The target was the YlxR domain-containing protein from Mycoplasmatota.

Target sequence: MKTETKRKCFISNEFYSTQELLRFNYNKKTNEIVLDLNNELKGRGAYFYPTQTNWNLIVKNKGLNRAFRTNVSRETYTKISEQLEELKCLK

Starting nanobody, numbered sequentially along the chain: EVQLVESGGGLVQAGGSLRLSCAASGFTVSDLTMDWYRQAPGKQRVVVASINFRGFTRYSNSVKGRFTISRDNAKNTVYLQMNSLKPEDTAVYYCAAVSADSPTGPTTRYWGQGTQVTVSS

Structure prediction before any mutation:
């Protein structure tokens, strides 16, 4: 019997399989937050279900700041928005 | 070395169908975002269909419902099924792959050579 692994979307609080989520990685030593597309980075992670609605909520509510308990620049949000659009990540 | 080779273009009557293929080498198509672009004469190249590394598809409004992007991982190939073709779909169609080699760096886009699609009335 196979047990399904679920993780919470940090902005909506709904649960999804890990395969449905995108991961942000926070590297405390560099204070950098990036998309971790291959789930390979070693820093602190936060997962979200990648809809435009959820991303808009993350930006509006400073969701990355709250998830990682650090200040996150507008430039960082803009850079991530551009990556999400170029990679066609948002439903 | 990344290579993308489009095929399947040609002349077709309005209302007809074509299937474009994009054979990839140097990477696995399911690892990247794959786009189809088109460029009509005198126009900018614009994206019409995408399939990303998680299998999400997106379409421009002008082709939604008529075009379907898909991939065959065994053949390492991406397809564009084009149905209900209109003269306005006449363009050179390009396959593109989008890679984010570094989490902090810019994406890199690789292009094929293009294939001509001509839709006659």
């Amino acid at each position: 019997m196979k047990t399904e692994t679920k993780r919470k979307c940090f902005i909506s609080n709904e649960f999804y399989s890990t395969q449905e989520l995108l991961r942000f990685n926070y590297n405390k030593k560099t204070n950098e937050i990036v998309l971790d597309l291959n789930n390979e980075l070693k820093g602190r992670g936060a997962y979200f279900y990648p809809t435009q609605t959820n991303w808009n909520l993350i930006v509006k509510n400073k969701g990355l700041n709250r998830a990682f308990r650090t200040n996150v620049s507008r430039e960082t949000y803009t850079k991530i928005s551009e990556q999400l659009e170029e990679l066609k990540c948002l439903k | 070395e990344v290579q993308l080779v489009e095929s399947g273009g040609g002349l077709v009557q309005a209302g007809g169908s074509l299937r474009l293929s994009c054979a990839a080498s140097g990477f696995t198509v399911s690892d990247l975002t794959m786009d189809w672009y088109r460029q009509a004469p005198g126009k900018q190249r614009v994206v019409v269909a995408s399939i990303n590394f998680r299998g999400f598809t997106r379409y421009s409004n002008s082709v939604k419902g008529r075009f379907t992007i898909s991939r065959d991982n065994a053949k390492n190939t991406v397809y564009l099924q084009m149905n209900s073709l209109k003269p306005e779909d006449t363009a050179v169609y390009y396959c593109a792959a989008v890679s984010a080699d570094s989490p902090t760096g810019p994406t890199t886009r690789y292009w094929g050579q293009g294939t001509q699609v001509t839709v006659s009335s």

All structures and binding effects here were predicted by a model, so experiments might show something different.

The first variant changed the binder's arginine 58 to lysine, threonine 107 to aspartate and arginine 109 to tyrosine, and the result was a large predicted loss. Arg58 in CDR2 had formed a salt bridge with the target's Glu85, while Thr107 in CDR3 had hydrogen-bonded to the target's Glu86, which Arg109 grazed. The variant could not be placed reliably on the target. An aspartate beside that glutamate may have been repelled, but the three effects could not be separated.

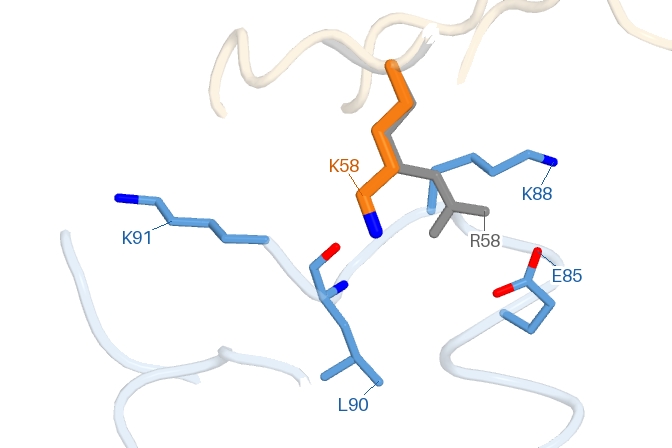
Arginine 58 to lysine, overlaid on the earlier pose, with the old side chain gray, the new one orange and the target's Glu85, Lys88, Leu90 and Lys91 blue. These views use one predicted model apiece and draw its polar contacts as dashes; the discussion ignores those that don't recur across predictions.

Changing arginine 58 to serine alone also gave a large predicted loss, with no dependable binding geometry. Serine is short and neutral, so it probably could neither reach the target's Glu85 nor lie against Lys88 as arginine had.

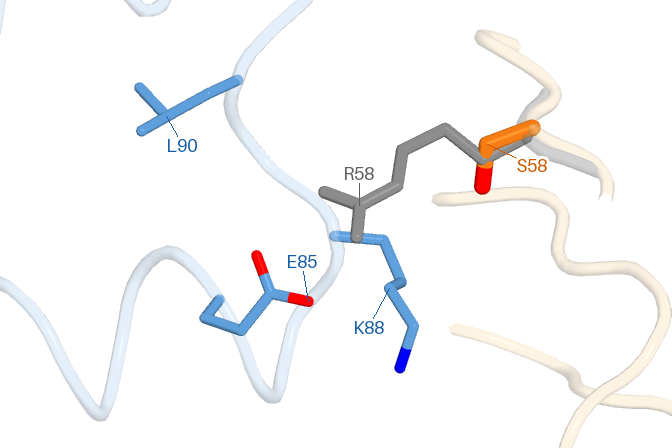
Arginine 58 to serine, overlaid on the earlier pose, with the target's Glu85, Lys88 and Leu90.

A large predicted loss followed the substitution of arginine 109 to histidine in CDR3. The model found no convincing complex, which was more than arginine's marginal contact with the target's Glu86 could explain. Perhaps its positive charge suited this acidic patch better than a mostly neutral histidine did.

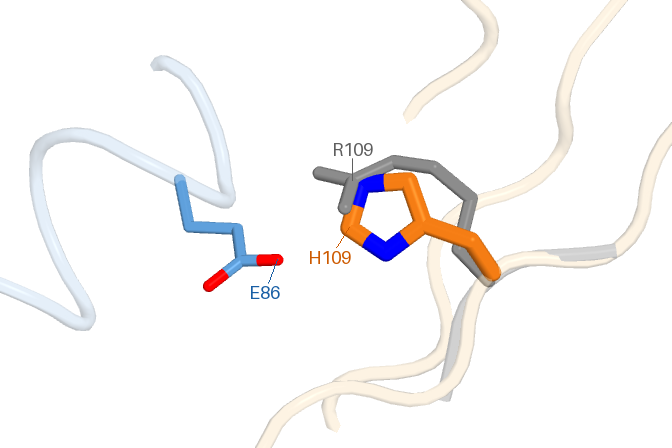
Arginine 109 to histidine, overlaid on the earlier pose, with the target's Glu86.

Threonine 104 to tyrosine, in CDR3, produced a predicted gain. The backbone hydrogen bond to the target's Lys79 remained, and the ring now rested against the target's Glu32 and Val34. That added surface may have outweighed a lost contact between the binder's Phe56 and the target's Pro50. This variant became the running best.

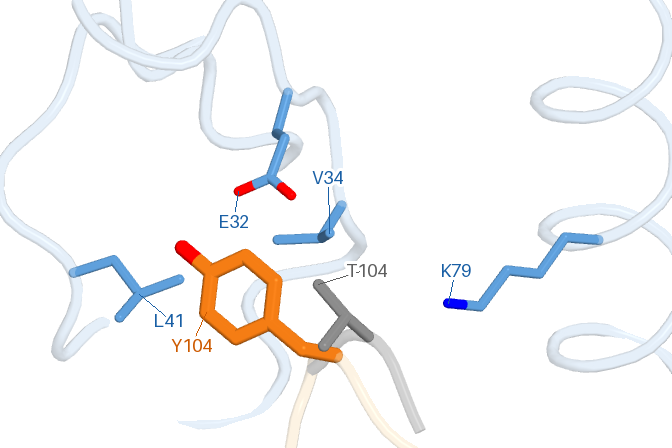
Threonine 104 to tyrosine, with the target's Glu32, Val34, Leu41 and Lys79.

Next door, proline 103 to arginine led to a large predicted loss. Proline had nestled against the target's Val34 and Leu41, whereas arginine kept only Leu41. A flexible, charged side chain probably suited this nonpolar patch poorly, and removing proline may also have loosened the loop.

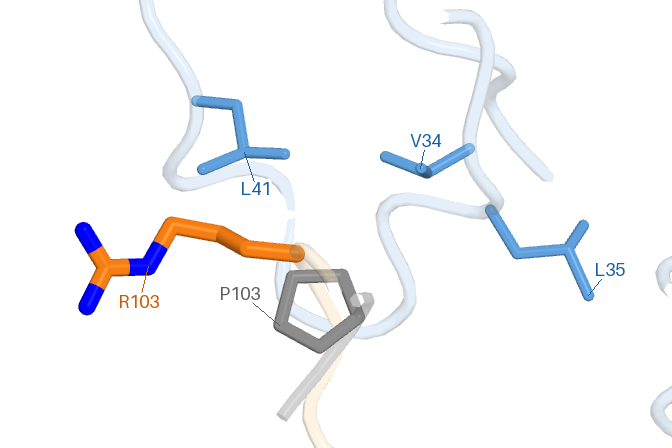
Proline 103 to arginine, with the target's Val34, Leu35 and Leu41.

Combining arginine 58 to glutamine, valine 98 to histidine and threonine 107 to asparagine brought a large predicted loss. In the running best, Arg58 had paired with the target's Glu85, and Val98 and Thr107 had both touched the target's Leu87. No trustworthy pose emerged. Losing the salt bridge was a plausible contributor, in line with the serine variant, though more polar groups beside Leu87 could also have hurt.

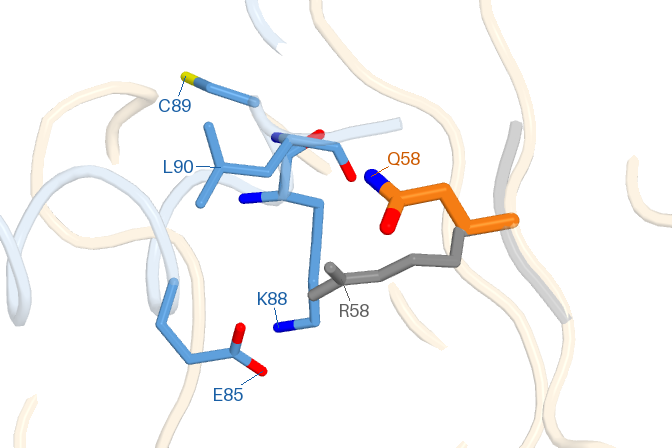
Arginine 58 to glutamine, overlaid on the earlier pose, with the target's Glu85, Lys88, Cys89 and Leu90.

In CDR1, threonine 33 to valine caused a large predicted loss and left the binder's placement uncertain. Thr33 had sat against the target's Leu87 and Lys88 while hydrogen-bonding to the Leu87 backbone. Valine has nearly the same shape but no hydroxyl, which suggested that the hydrogen bond mattered.

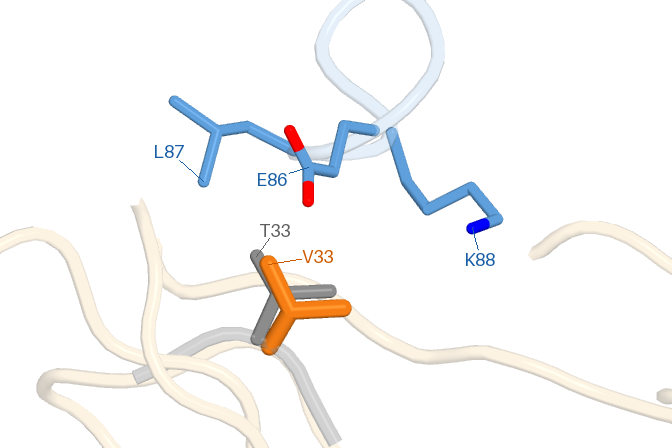
Threonine 33 to valine, with the target's Glu86, Leu87 and Lys88.

Phenylalanine 56 to tryptophan, in CDR2, yielded a predicted gain. Phenylalanine had touched only the target's Lys91 in the running best, but tryptophan also reached Glu20, Leu22, Pro50 and Cys89. The broader ring probably covered this partly nonpolar surface more fully. Trp56 was carried forward alongside Tyr104.

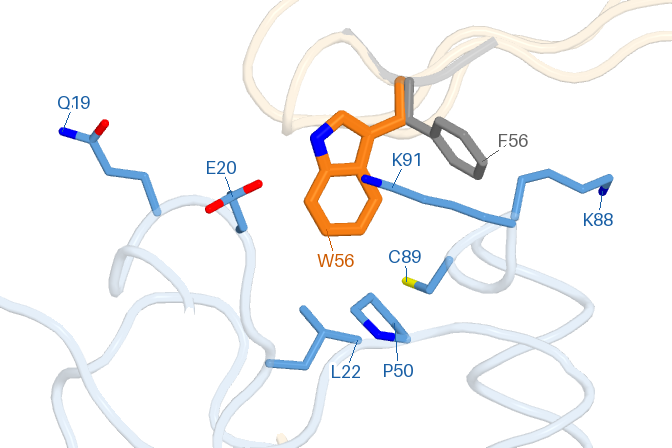
Phenylalanine 56 to tryptophan, with target residues including Glu20, Leu22, Pro50, Cys89 and Lys91.

A variant with serine 50 to lysine, arginine 54 to threonine and threonine 107 to asparagine showed a large predicted loss and had no reliable pose. The binder's Ser50 had lain against the target's Lys88, where another lysine could bring crowding and repulsion. The binder's Arg54 had hydrogen-bonded to the target backbone at Gln19, Leu21 and Leu37, probably beyond threonine's reach. Thr107's bond to the target's Glu86 was also at risk, so no single substitution could be blamed.

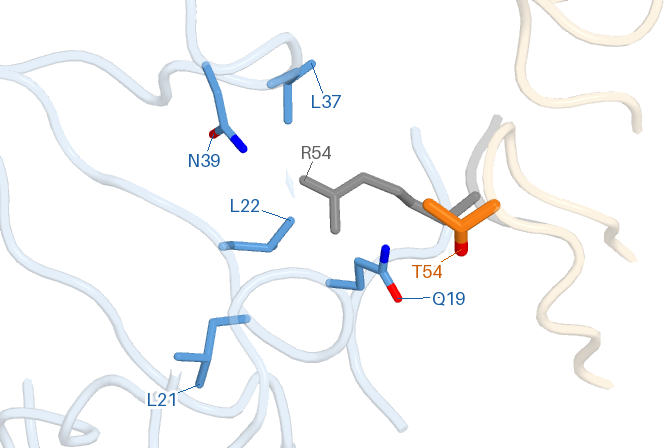
Arginine 54 to threonine, overlaid on the earlier pose, with target residues including Gln19, Leu21 and Leu37.

Alanine 100 to tyrosine, in CDR3, left the prediction essentially unchanged. Alanine had made no consistent contact, while tyrosine hydrogen-bonded to the backbone of the target's Leu35 and lay against Leu37, Gln83 and Leu87. The binder's Val47 lost contact with the target's Lys88, but it was unclear why the new interactions brought no benefit. The running best stayed as it was.

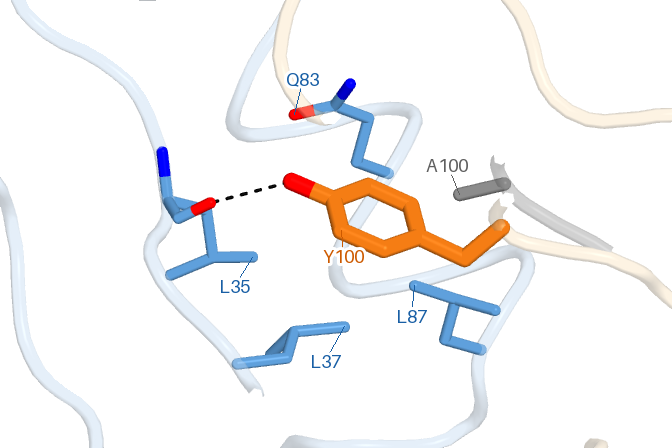
Alanine 100 to tyrosine, with the target's Leu35, Leu37, Gln83 and Leu87.

With proline 106 to threonine came a predicted loss. Proline had no lasting target contact, and threonine only brushed the target's Gln83. However, the binder's Tyr104 lost its backbone hydrogen bond to the target's Lys79, suggesting an indirect effect on the shape of CDR3.

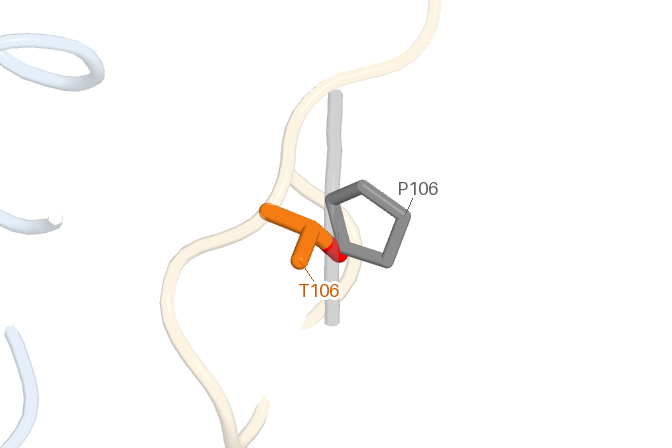
Proline 106 to threonine, with no target residue close enough to draw.

Together, threonine 33 to valine, tyrosine 104 to glycine and threonine 107 to serine resulted in a large predicted loss. Val33 still touched the target's Leu87 and Lys88 but lacked the hydrogen bond, consistent with the earlier reading of that substitution. Gly104 gave up the target's Glu32, Val34 and Lys79, and Ser107 kept the bond to the target's Glu86 but lost the packing against Leu87. Any of these could have contributed.

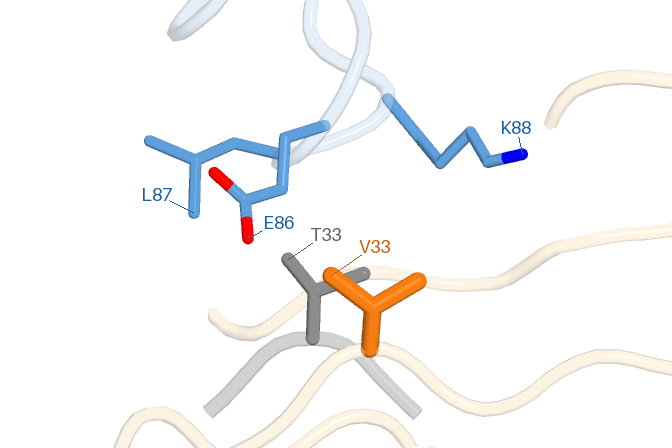
Threonine 33 to valine, with the target's Glu86, Leu87 and Lys88.

Threonine 57 to isoleucine, alanine 100 to tyrosine and proline 106 to threonine jointly gave a predicted gain. Tyr100 again bonded to the target's Leu35 backbone and lay among Leu35, Leu37 and Leu87. Thr106 skimmed the target's Gln83, and Ile57 in CDR2 made no persistent contact. Elsewhere, the binder's Phe53 picked up the target's Leu87, and Ser102 engaged the target's Glu40 and Leu37 backbone.

Alone, Tyr100 had been neutral and Thr106 unfavorable, and Ile57 was never tested separately, so the gain belonged to the combination, perhaps through a shift in the loops. All three entered the running best.

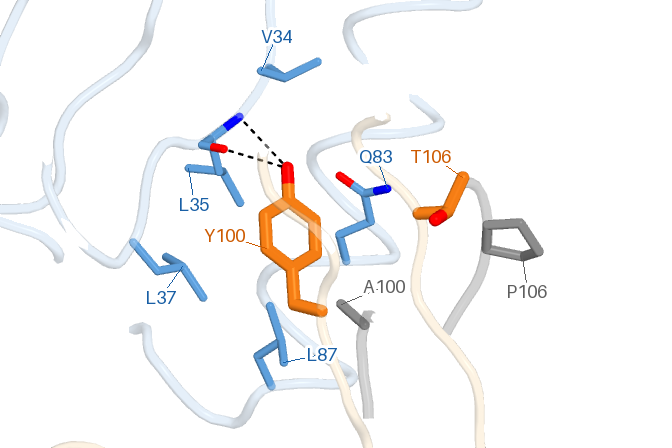
Alanine 100 to tyrosine and proline 106 to threonine, with the target's Val34, Leu35, Leu37, Gln83 and Leu87.

Changing aspartate 35 to alanine, valine 98 to tyrosine and glycine 105 to glutamine produced a large predicted loss. Ala35 could not keep the salt bridge to the target's Lys88, Tyr98 touched the target's Glu86 instead of Leu87, and the binder's Thr107 lost its bond to Glu86. Gln105 added packing against the target's Val34 and Lys79, evidently without compensating. The missing salt bridge was a likely cost, though it was not isolated.

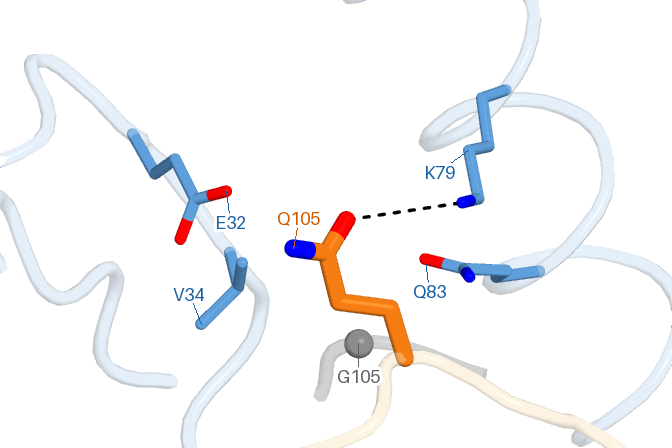
Glycine 105 to glutamine, with the target's Glu32, Val34, Lys79 and Gln83.

For asparagine 52 to histidine, in CDR2, the outcome was a large predicted loss. Asparagine had hydrogen-bonded to the backbone of the target's Lys88, whereas histidine merely rested against Lys88 and Cys89. The neighboring binder residue Phe53 also lost the target's Leu87 and Cys89, so the bulkier ring may have disturbed a close fit.

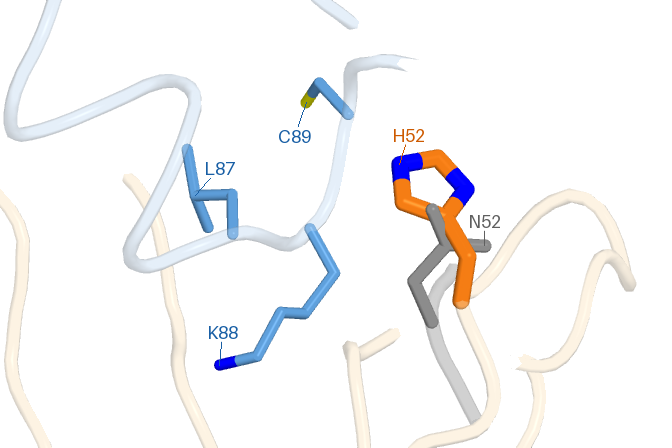
Asparagine 52 to histidine, with the target's Leu87, Lys88 and Cys89.

Returning tyrosine 104 to threonine brought a predicted gain and became the running best. By this stage tyrosine only grazed the target's Val34 and Lys79, and threonine made no regular contact, so the contacts did not explain the gain. The intervening substitutions may have repositioned CDR3 so that the ring was no longer useful.

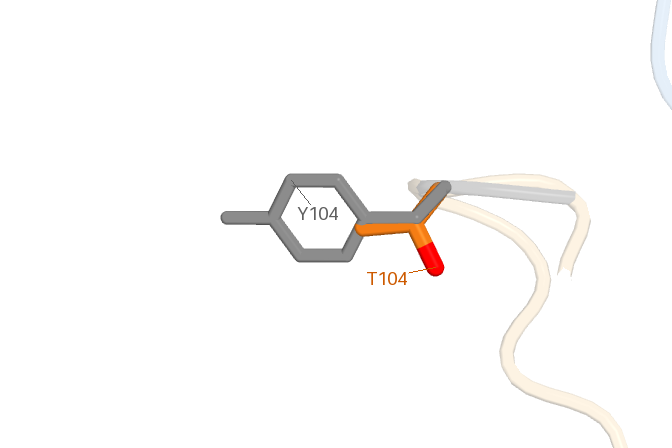
Tyrosine 104 to threonine, with no target residue close enough to draw.

That variant was the best overall, with a confidently modelled interface and a large predicted gain over the start. It differed from the starting nanobody by Trp56, Ile57, Tyr100 and Thr106.

Final sequence: EVQLVESGGGLVQAGGSLRLSCAASGFTVSDLTMDWYRQAPGKQRVVVASINFRGWIRYSNSVKGRFTISRDNAKNTVYLQMNSLKPEDTAVYYCAAVSYDSPTGTTTRYWGQGTQVTVSS

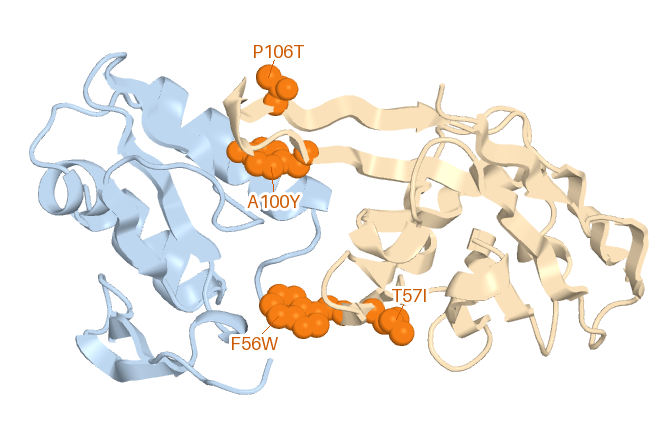
The whole final complex, with the target pale blue, the binder pale orange and side chains that differ from the start as orange spheres.

The predictions favored a binder that gripped the target from Glu85 to Lys91 with matching charges and compact polar groups. Binder residues Asp35, Arg58 and Arg109 paired with the target's Lys88, Glu85 and Glu86, respectively. The binder's Thr33, Asn52 and Arg54 hydrogen-bonded to the target backbone, and Thr107 to the Glu86 side chain. Around this core, the model preferred a broad aromatic at binder position 56 and proline at 103. Tyr100 and Thr106 were favored only in combination with Ile57, and the preference at 104 depended on the other substitutions. The changes to avoid, by these predictions, were removing the charged partners, dropping the hydroxyl at 33, putting a bulkier ring at 52 and placing a long, charged side chain at 103.